# A nanobody on the hydrophobic face of CysO

The nanobody covers a largely hydrophobic surface of CysO, a sulfur carrier protein from Chloroflexota. A helix near the target's N-terminus presents proline, valine and phenylalanine, and nearby strands and loops extend this patch toward the C-terminal tail. Charged and polar side chains line the rim.

Target sequence: MAKVRLAPVLRSFAGGSKIVNAQGDTLGALLTNLYQSYPSLKEQIQPEQELSRFVNVYVDDQDVRYLQGLETPVSESATVTLLPAMAGGR

Starting nanobody: EVQLVESGGGLVQPGRSLTLSCAASGFTINTYAMGWYRQAPGKQRELVAAIASGLILYADSVKGRFTISRDNAKNSIYLQMNSLRPEDTALYYCAALPLRDDDSEYWGQGTQVTVSS

In silico complex, binder last:
Amino acid sequence: MAKVRLAPVLRSFAGGSKIVNAQGDTLGALLTNLYQSYPSLKEQIQPEQELSRFVNVYVDDQDVRYLQGLETPVSESATVTLLPAMAGGR
Amino acid sequence: EVQLVESGGGLVQPGRSLTLSCAASGFTINTYAMGWYRQAPGKQRELVAAIASGLILYADSVKGRFTISRDNAKNSIYLQMNSLRPEDTALYYCAALPLRDDDSEYWGQGTQVTVSS
Repeated sequence: MAKVRLAPVLRSFAGGSKIVNAQGDTLGALLTNLYQSYPSLKEQIQPEQELSRFVNVYVDDQDVRYLQGLETPVSESATVTLLPAMAGGR
Repeated sequence: EVQLVESGGGLVQPGRSLTLSCAASGFTINTYAMGWYRQAPGKQRELVAAIASGLILYADSVKGRFTISRDNAKNSIYLQMNSLRPEDTALYYCAALPLRDDDSEYWGQGTQVTVSS
């Protein structure tokens, strides 16, 4: 299972956990698996089909918007990080 | 020195409104996830609302009644509380949480909101 690292402000929607596990071959599949355990996270980070523009998602420190988005491959050793977007980008 | 100073609490009747303010000094709020938490006697502290960049988060119990906002020029956040209920009675804290895992987070001393039927 890949590790999902949550920014402090998001932890309230995952029972206070800093890191949770999820399974999926792509980011989209992995996130769907995550929402089964934590439905409140879906409302915060993906209320529609696409990711919220106000949440950044990284697979192994690479922003998925510059990869394949929800189709980005995720290995079992990957770390997926969820952060609120920064003003003015990075 | 970092400080978060809450104000605007008080005693109000059910159905009325209050606006809480939190003024920050010693840091710039636009790089933090700023939030309001509350703690009623005998209960755990809970998230009420948070704002981080354009992401706004609410507890299910306050959605549609409370509105968080941010004024970067005044380095302040606000909580507009409408349709107040007795169960909203709590000590309300302003908090600055880092966007990433950071050792530094900041909390105010809190402002009491009491909704008396």

Every structure and outcome here comes from computational prediction, and none has been confirmed by experiment. Residues are numbered sequentially along each chain, without an antibody numbering scheme.

In the starting model, the binder's CDR2 reaches from target Val9 and Phe13 across to Phe54 and Pro84, while CDR3 lies against target Pro8 and the stretch from Leu83 to Met86. Binder Lys63 and Asp101 form salt bridges with target Glu43 and Arg11, respectively. Each step makes one mutation in the parent, the best design so far, and is judged against it.

## CDR2 and the aromatic residues of the target

The first step, G54E, gives a side chain to binder Gly54, which only grazes target Phe54. The modelled interaction gets stronger, and the variant becomes the parent. Glu54 now rests against the target's ring, and binder Leu57 gains a contact with target Leu10. No salt bridge appears, so the benefit may come from glutamate's methylene groups covering the aromatic surface.

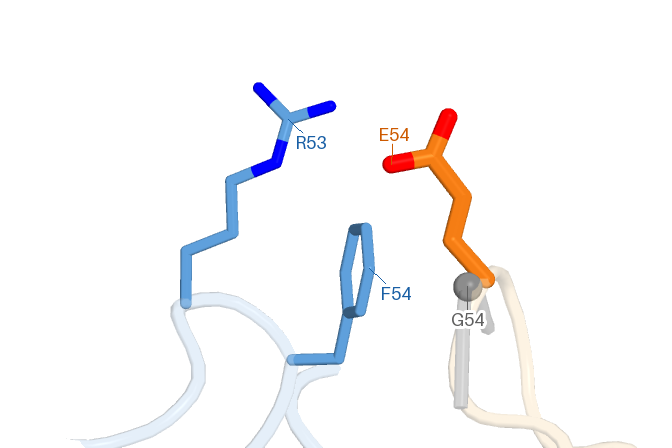
G54E is shown near target Arg53 and Phe54, with the old side chain in gray, the new one in orange and target residues in blue. Each close-up shows one of several predicted models, with close polar atoms joined by dashes; the text follows the consensus of the predictions, so the two can differ.

E54Y exchanges that glutamate, lying on target Phe54, for tyrosine. The result is a far poorer predicted binder, and Glu54 stays. The complex can no longer be placed with confidence. Aromatic rings often pair well, but this site may lack room for a bulky, rigid one.

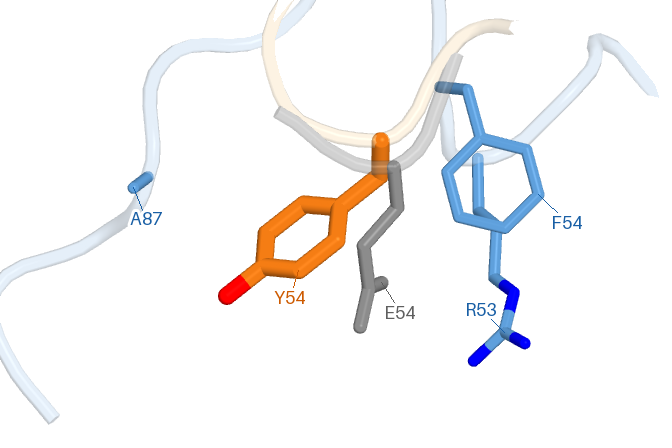
E54Y appears with target Arg53, Phe54 and Ala87.

Next door, S53A removes the hydroxyl of binder Ser53, which sits against target Met86. Predicted binding is about the same, so the parent keeps serine. Alanine makes the same contact, suggesting that the hydroxyl contributes little.

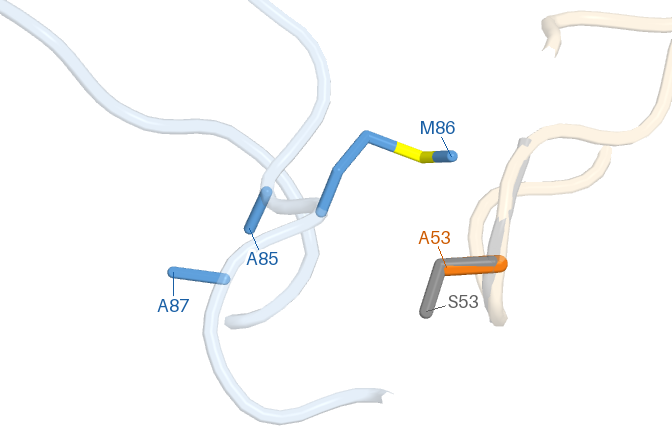
S53A is drawn beside target Ala85, Met86 and Ala87.

Binder Leu57 nestles among target Val9, Leu10, Phe13 and Gln44, and L57N substitutes an amide of similar size. The modelled interaction gets much weaker, and the mutation is dropped. No reliable arrangement of the chains emerges. Burying an amide among mostly nonpolar groups probably costs hydrogen bonds to water that the site cannot repay.

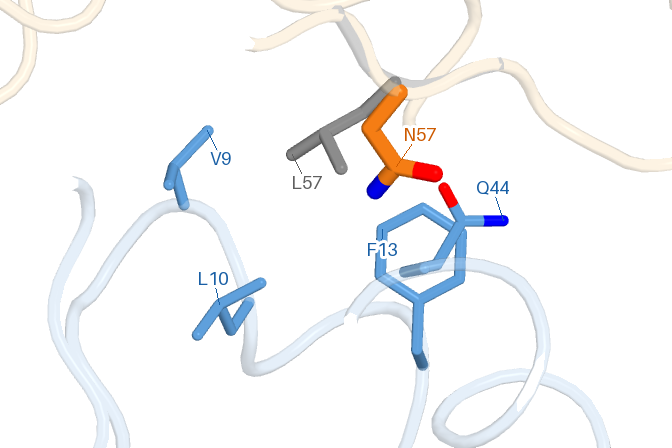
L57N, laid onto the earlier design's pose, is shown with target Val9, Leu10, Phe13 and Gln44.

E54Q neutralizes binder Glu54 where it meets target Phe54. The modelled interaction is essentially unchanged, and glutamate is retained. Glutamine leans on the same ring, which supports the idea that shape matters more here than charge.

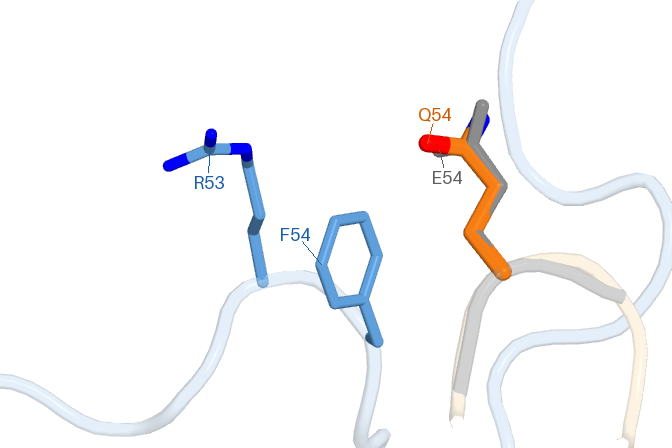
E54Q is seen next to target Arg53 and Phe54.

L57A trims binder Leu57, the partner of target Val9, Leu10, Phe13 and Gln44, to a methyl group. This is a much poorer predicted binder, so leucine stays. The model offers no dependable binding geometry. Nonpolar character alone seems insufficient, presumably because alanine cannot span the patch.

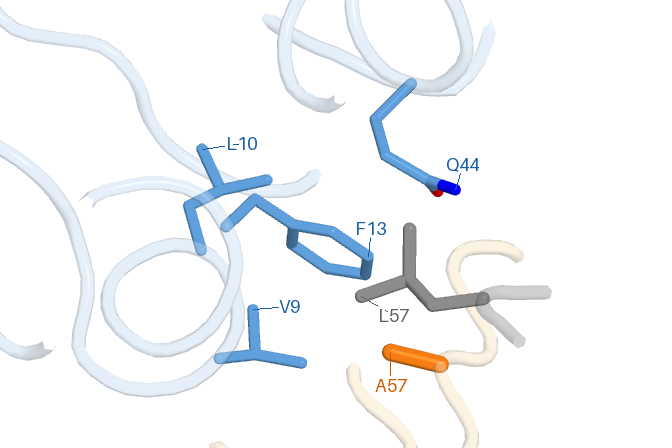
L57A is shown among target Val9, Leu10, Phe13 and Gln44.

## Around target Pro8 and Pro84

In CDR3, P98Y replaces binder Pro98, which just brushes target Pro8. The modelled interaction weakens, and the parent stands. Despite its size, tyrosine makes no closer contact. Binder Ala50 takes over from Ala33 against target Val9, while binder Asp101 loses its salt bridge to target Arg11 and its packing against Lys18. These distant changes suggest that proline helps set the shape of the loop.

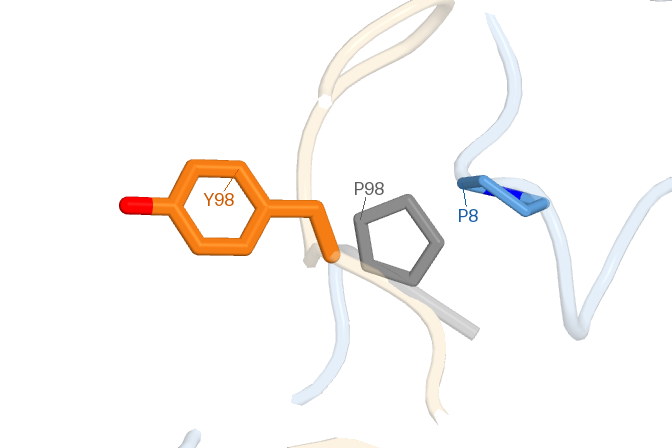
P98Y appears beside target Pro8.

L97A shortens the neighboring binder Leu97, which covers target Pro8 and Val9. Predicted binding falls sharply, and the mutation is discarded. With no trustworthy complex to inspect, the likeliest explanation is the loss of a hydrophobic anchor on the target's helix.

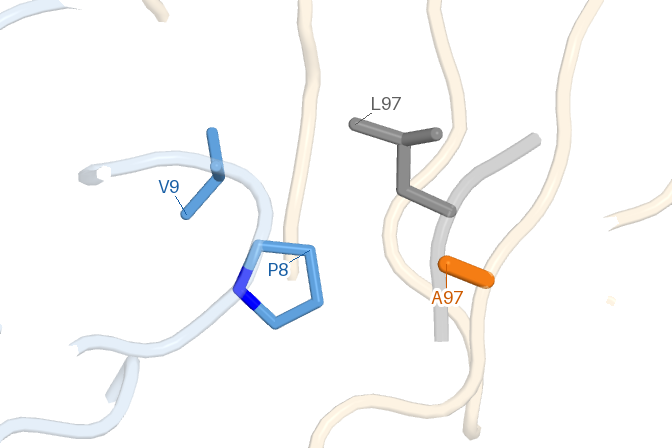
L97A is drawn with target Pro8 and Val9.

P98V puts a small branched residue in place of binder Pro98, at the fringe of target Pro8. The variant is a poorer predicted binder and is set aside. Valine also only skims Pro8, and the contact with target Val9 again passes from binder Ala33 to Ala50. A new salt bridge between binder Arg100 and target Asp61 apparently cannot make up for the missing proline.

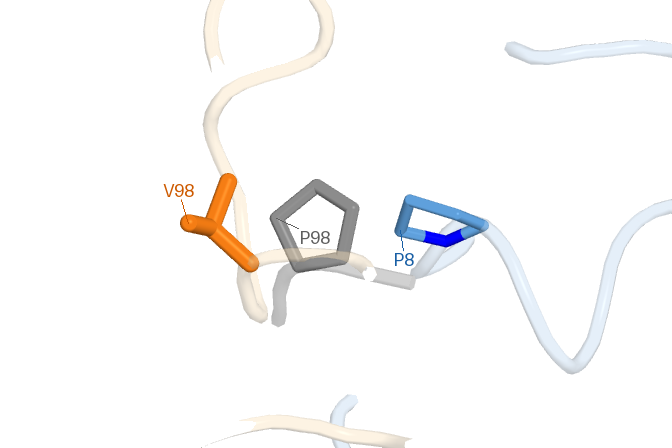
P98V is shown near target Pro8.

Back in CDR2, L55Y introduces a ring at binder Leu55, which fits against target Phe54, Val55 and Pro84. The modelled interaction becomes far weaker, and leucine is kept. The placement of the nanobody is now uncertain. A recess that suits a branched aliphatic group may not accept a longer, flat side chain with a polar tip.

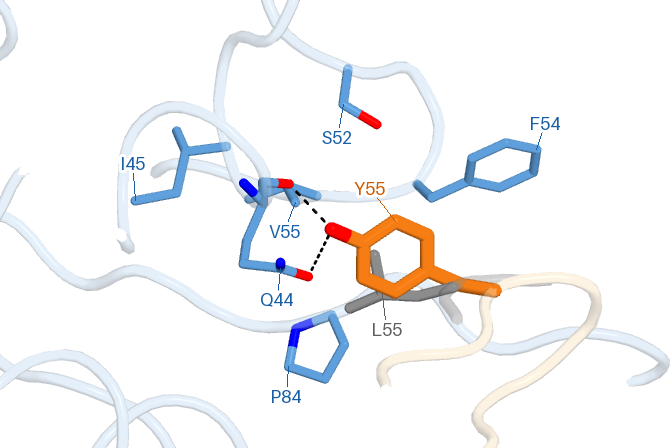
L55Y is pictured with nearby target residues, including Phe54, Val55 and Pro84.

With P98L, leucine replaces binder Pro98 and its glancing contact with target Pro8. The modelled interaction gets weaker, leaving the parent in place. Leucine hardly reaches Pro8 either. Binder Ala50 gains contact with target Val9 as binder Leu97 loses it, and binder Asp101 gives up its packing and salt bridge with target Lys18. All three replacements rearrange contacts elsewhere, as would be expected if proline's constrained backbone positions its neighbors.

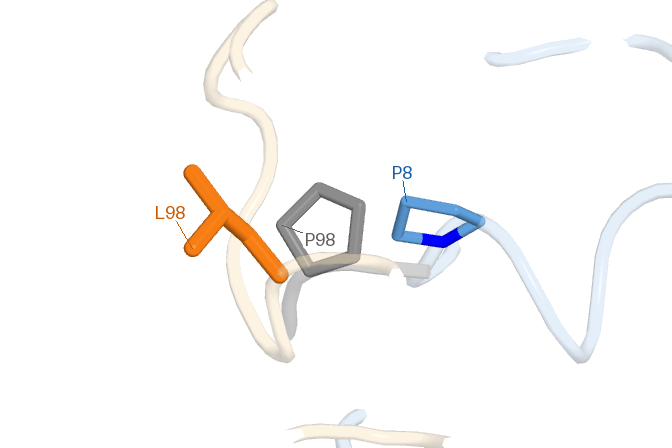
P98L is seen alongside target Pro8.

## CDR2 between the target's tail and helix

S53G removes the side chain of binder Ser53, which lies against target Met86. The variant is a better predicted binder and becomes the parent, carrying S53G/G54E. Gly53 touches target Ala85 and Met86 only lightly, so the contacts do not explain the gain. Since alanine made no difference, glycine may permit a backbone conformation or relieve crowding in a way that neither serine nor alanine can.

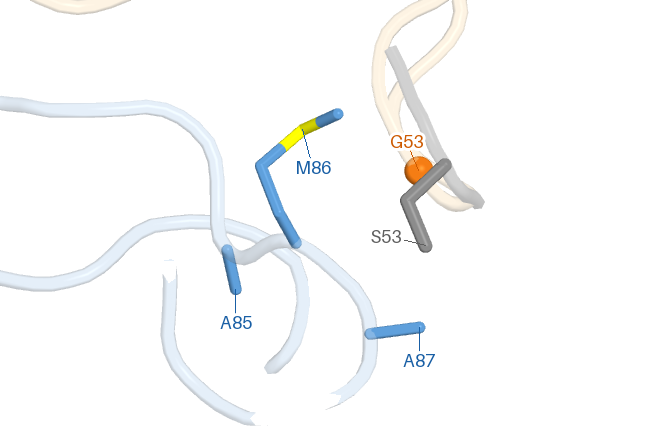
S53G is shown with target Ala85, Met86 and Ala87.

A50R places a long, charged side chain at binder Ala50, which is in marginal contact with target Val9. The modelled interaction weakens greatly, and alanine remains. No convincing docked structure results. Arginine probably finds neither space nor a compensating charge so close to the hydrophobic patch.

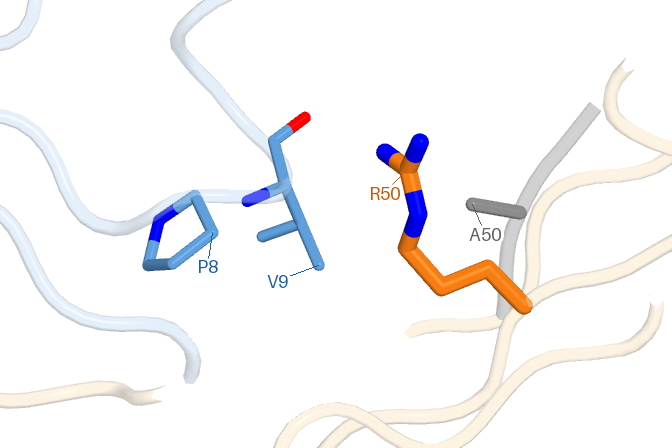
A50R appears near target Pro8 and Val9.

L57S puts a small hydroxyl-bearing residue where binder Leu57 meets target Val9, Leu10, Phe13 and Gln44. This gives a poorer predicted binder, and it is not carried forward. Ser57 keeps the Phe13 contact and forms a hydrogen bond with Gln44, but loses Val9 and Leu10. That bond may be why serine costs less than alanine or asparagine did in the earlier parent, although none of them appears to replace leucine's nonpolar bulk.

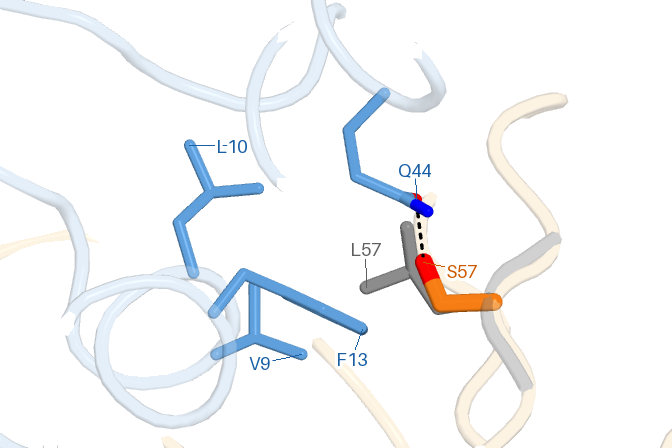
L57S is drawn among target Val9, Leu10, Phe13 and Gln44.

## The target's C-terminal stretch and the interface rim

Binder Leu99 rests on target Pro84 and Met86, and L99T makes it shorter and more polar. Predicted binding holds roughly steady, and the parent is unchanged. Threonine retains Met86 but loses Pro84, which suggests that leucine's full reach is dispensable here.

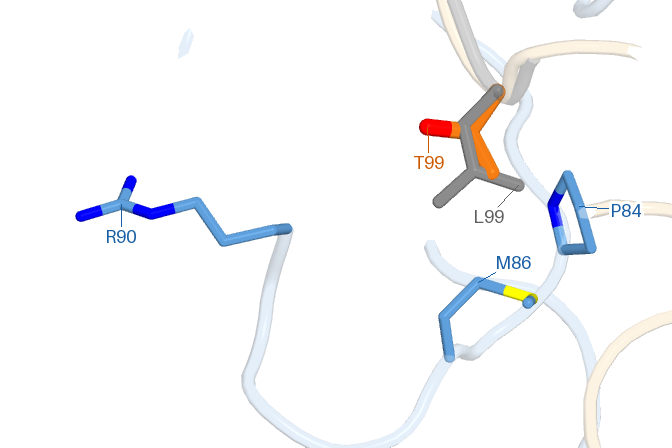
L99T is shown with target Pro84, Met86 and Arg90.

Y58W enlarges binder Tyr58, which makes only slight contact with target Phe13. The modelled interaction stays about level, so tyrosine is kept. Tryptophan grazes target Phe13 and Gln44, and the salt bridge from binder Lys63 to target Glu43 disappears. That bridge may be worth little, as is common for ion pairs exposed to water.

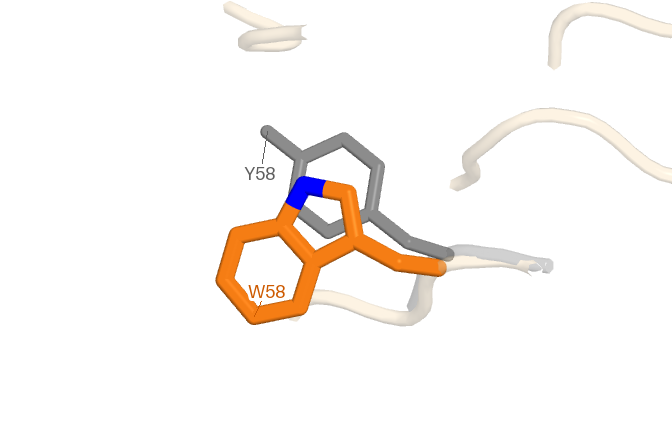
Y58W is shown alone, with no target residue close enough to be drawn.

R100Y swaps binder Arg100, which leans on target Leu83, for an uncharged aromatic residue. The variant is a comparable predicted binder and is not adopted. Tyrosine also lies against Leu83, implying that either an arginine chain or a ring can supply this contact.

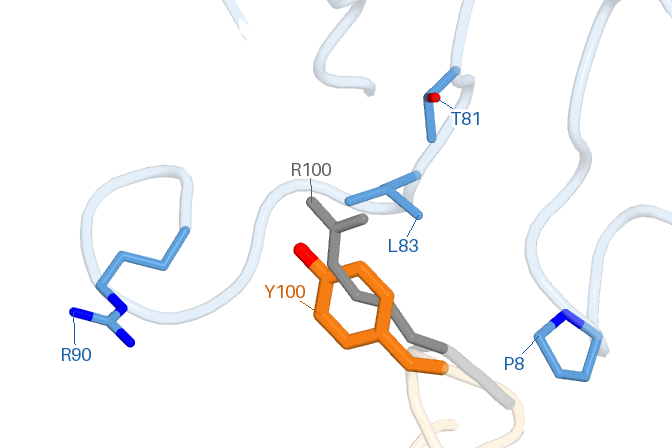
R100Y appears with target Pro8, Thr81, Leu83 and Arg90.

A52W replaces the methyl group of binder Ala52, set against target Pro84, with an indole. The modelled interaction gets far weaker, and the parent keeps alanine. The chains have no well-defined bound arrangement. CDR2 likely approaches the target too closely here to accommodate tryptophan.

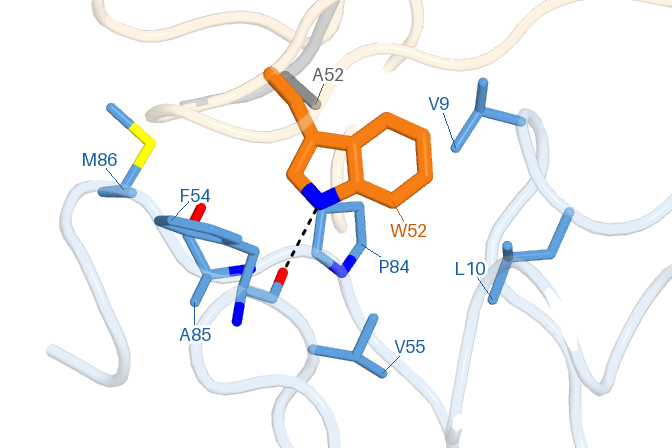
A52W is drawn with surrounding target residues, including Val9, Phe54, Pro84 and Met86.

L99V shortens binder Leu99, on target Pro84 and Met86, while keeping it nonpolar. The modelled interaction gets stronger, and the mutation is retained. Valine preserves both contacts and adds target Leu83. Threonine has nearly the same shape but brought no gain, so the advantage probably lies in a compact branch made entirely of hydrocarbon.

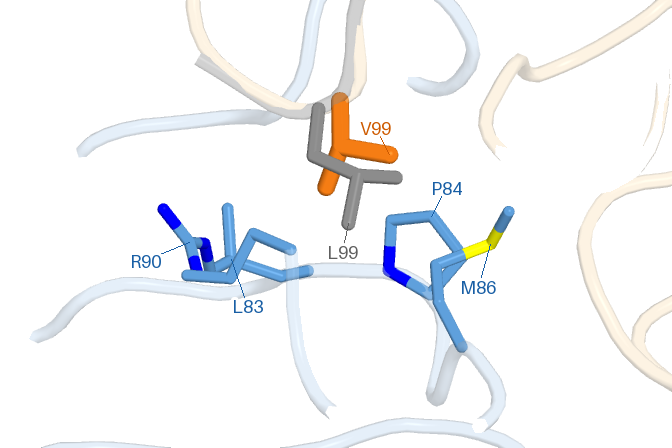
L99V is shown beside target Leu83, Pro84, Met86 and Arg90.

## The interface as a whole

The best design carries S53G/G54E/L99V. It is a far better predicted binder than the starting nanobody, and its interface is modelled with confidence.

Final nanobody: EVQLVESGGGLVQPGRSLTLSCAASGFTINTYAMGWYRQAPGKQRELVAAIAGELILYADSVKGRFTISRDNAKNSIYLQMNSLRPEDTALYYCAALPVRDDDSEYWGQGTQVTVSS

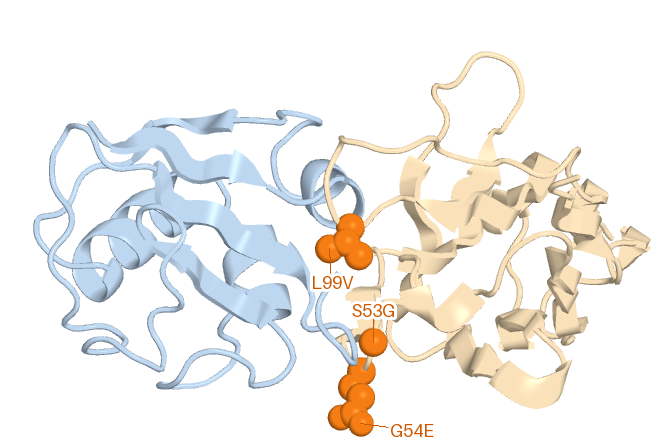
The final complex shows the target in pale blue and the binder in pale orange, with orange spheres marking the side chains changed by S53G/G54E/L99V.

The predictions favor a binder built around three leucines: Leu55 against target Phe54, Val55 and Pro84; Leu57 against target Val9, Leu10, Phe13 and Gln44; and Leu97 against target Pro8 and Val9. Around this core, they favor small binder residues where CDR2 runs close to the target, with alanine at 50 and 52 and glycine at 53. Binder position 54 suits glutamate or glutamine lying along target Phe54. In CDR3, Pro98 appears to hold the loop in shape, and Val99 fits the target's Leu83, Pro84 and Met86.

The rim is more forgiving, with binder positions 58 and 100 each tolerating an aromatic replacement. Binder Asp101 pairs with target Arg11 and Lys18 in the final model, though no step tests it directly. The changes the predictions disfavor are shrinking binder Leu57 or Leu97, making position 57 polar, replacing Pro98, putting arginine at 50, and introducing large rings at 52, 54 or 55.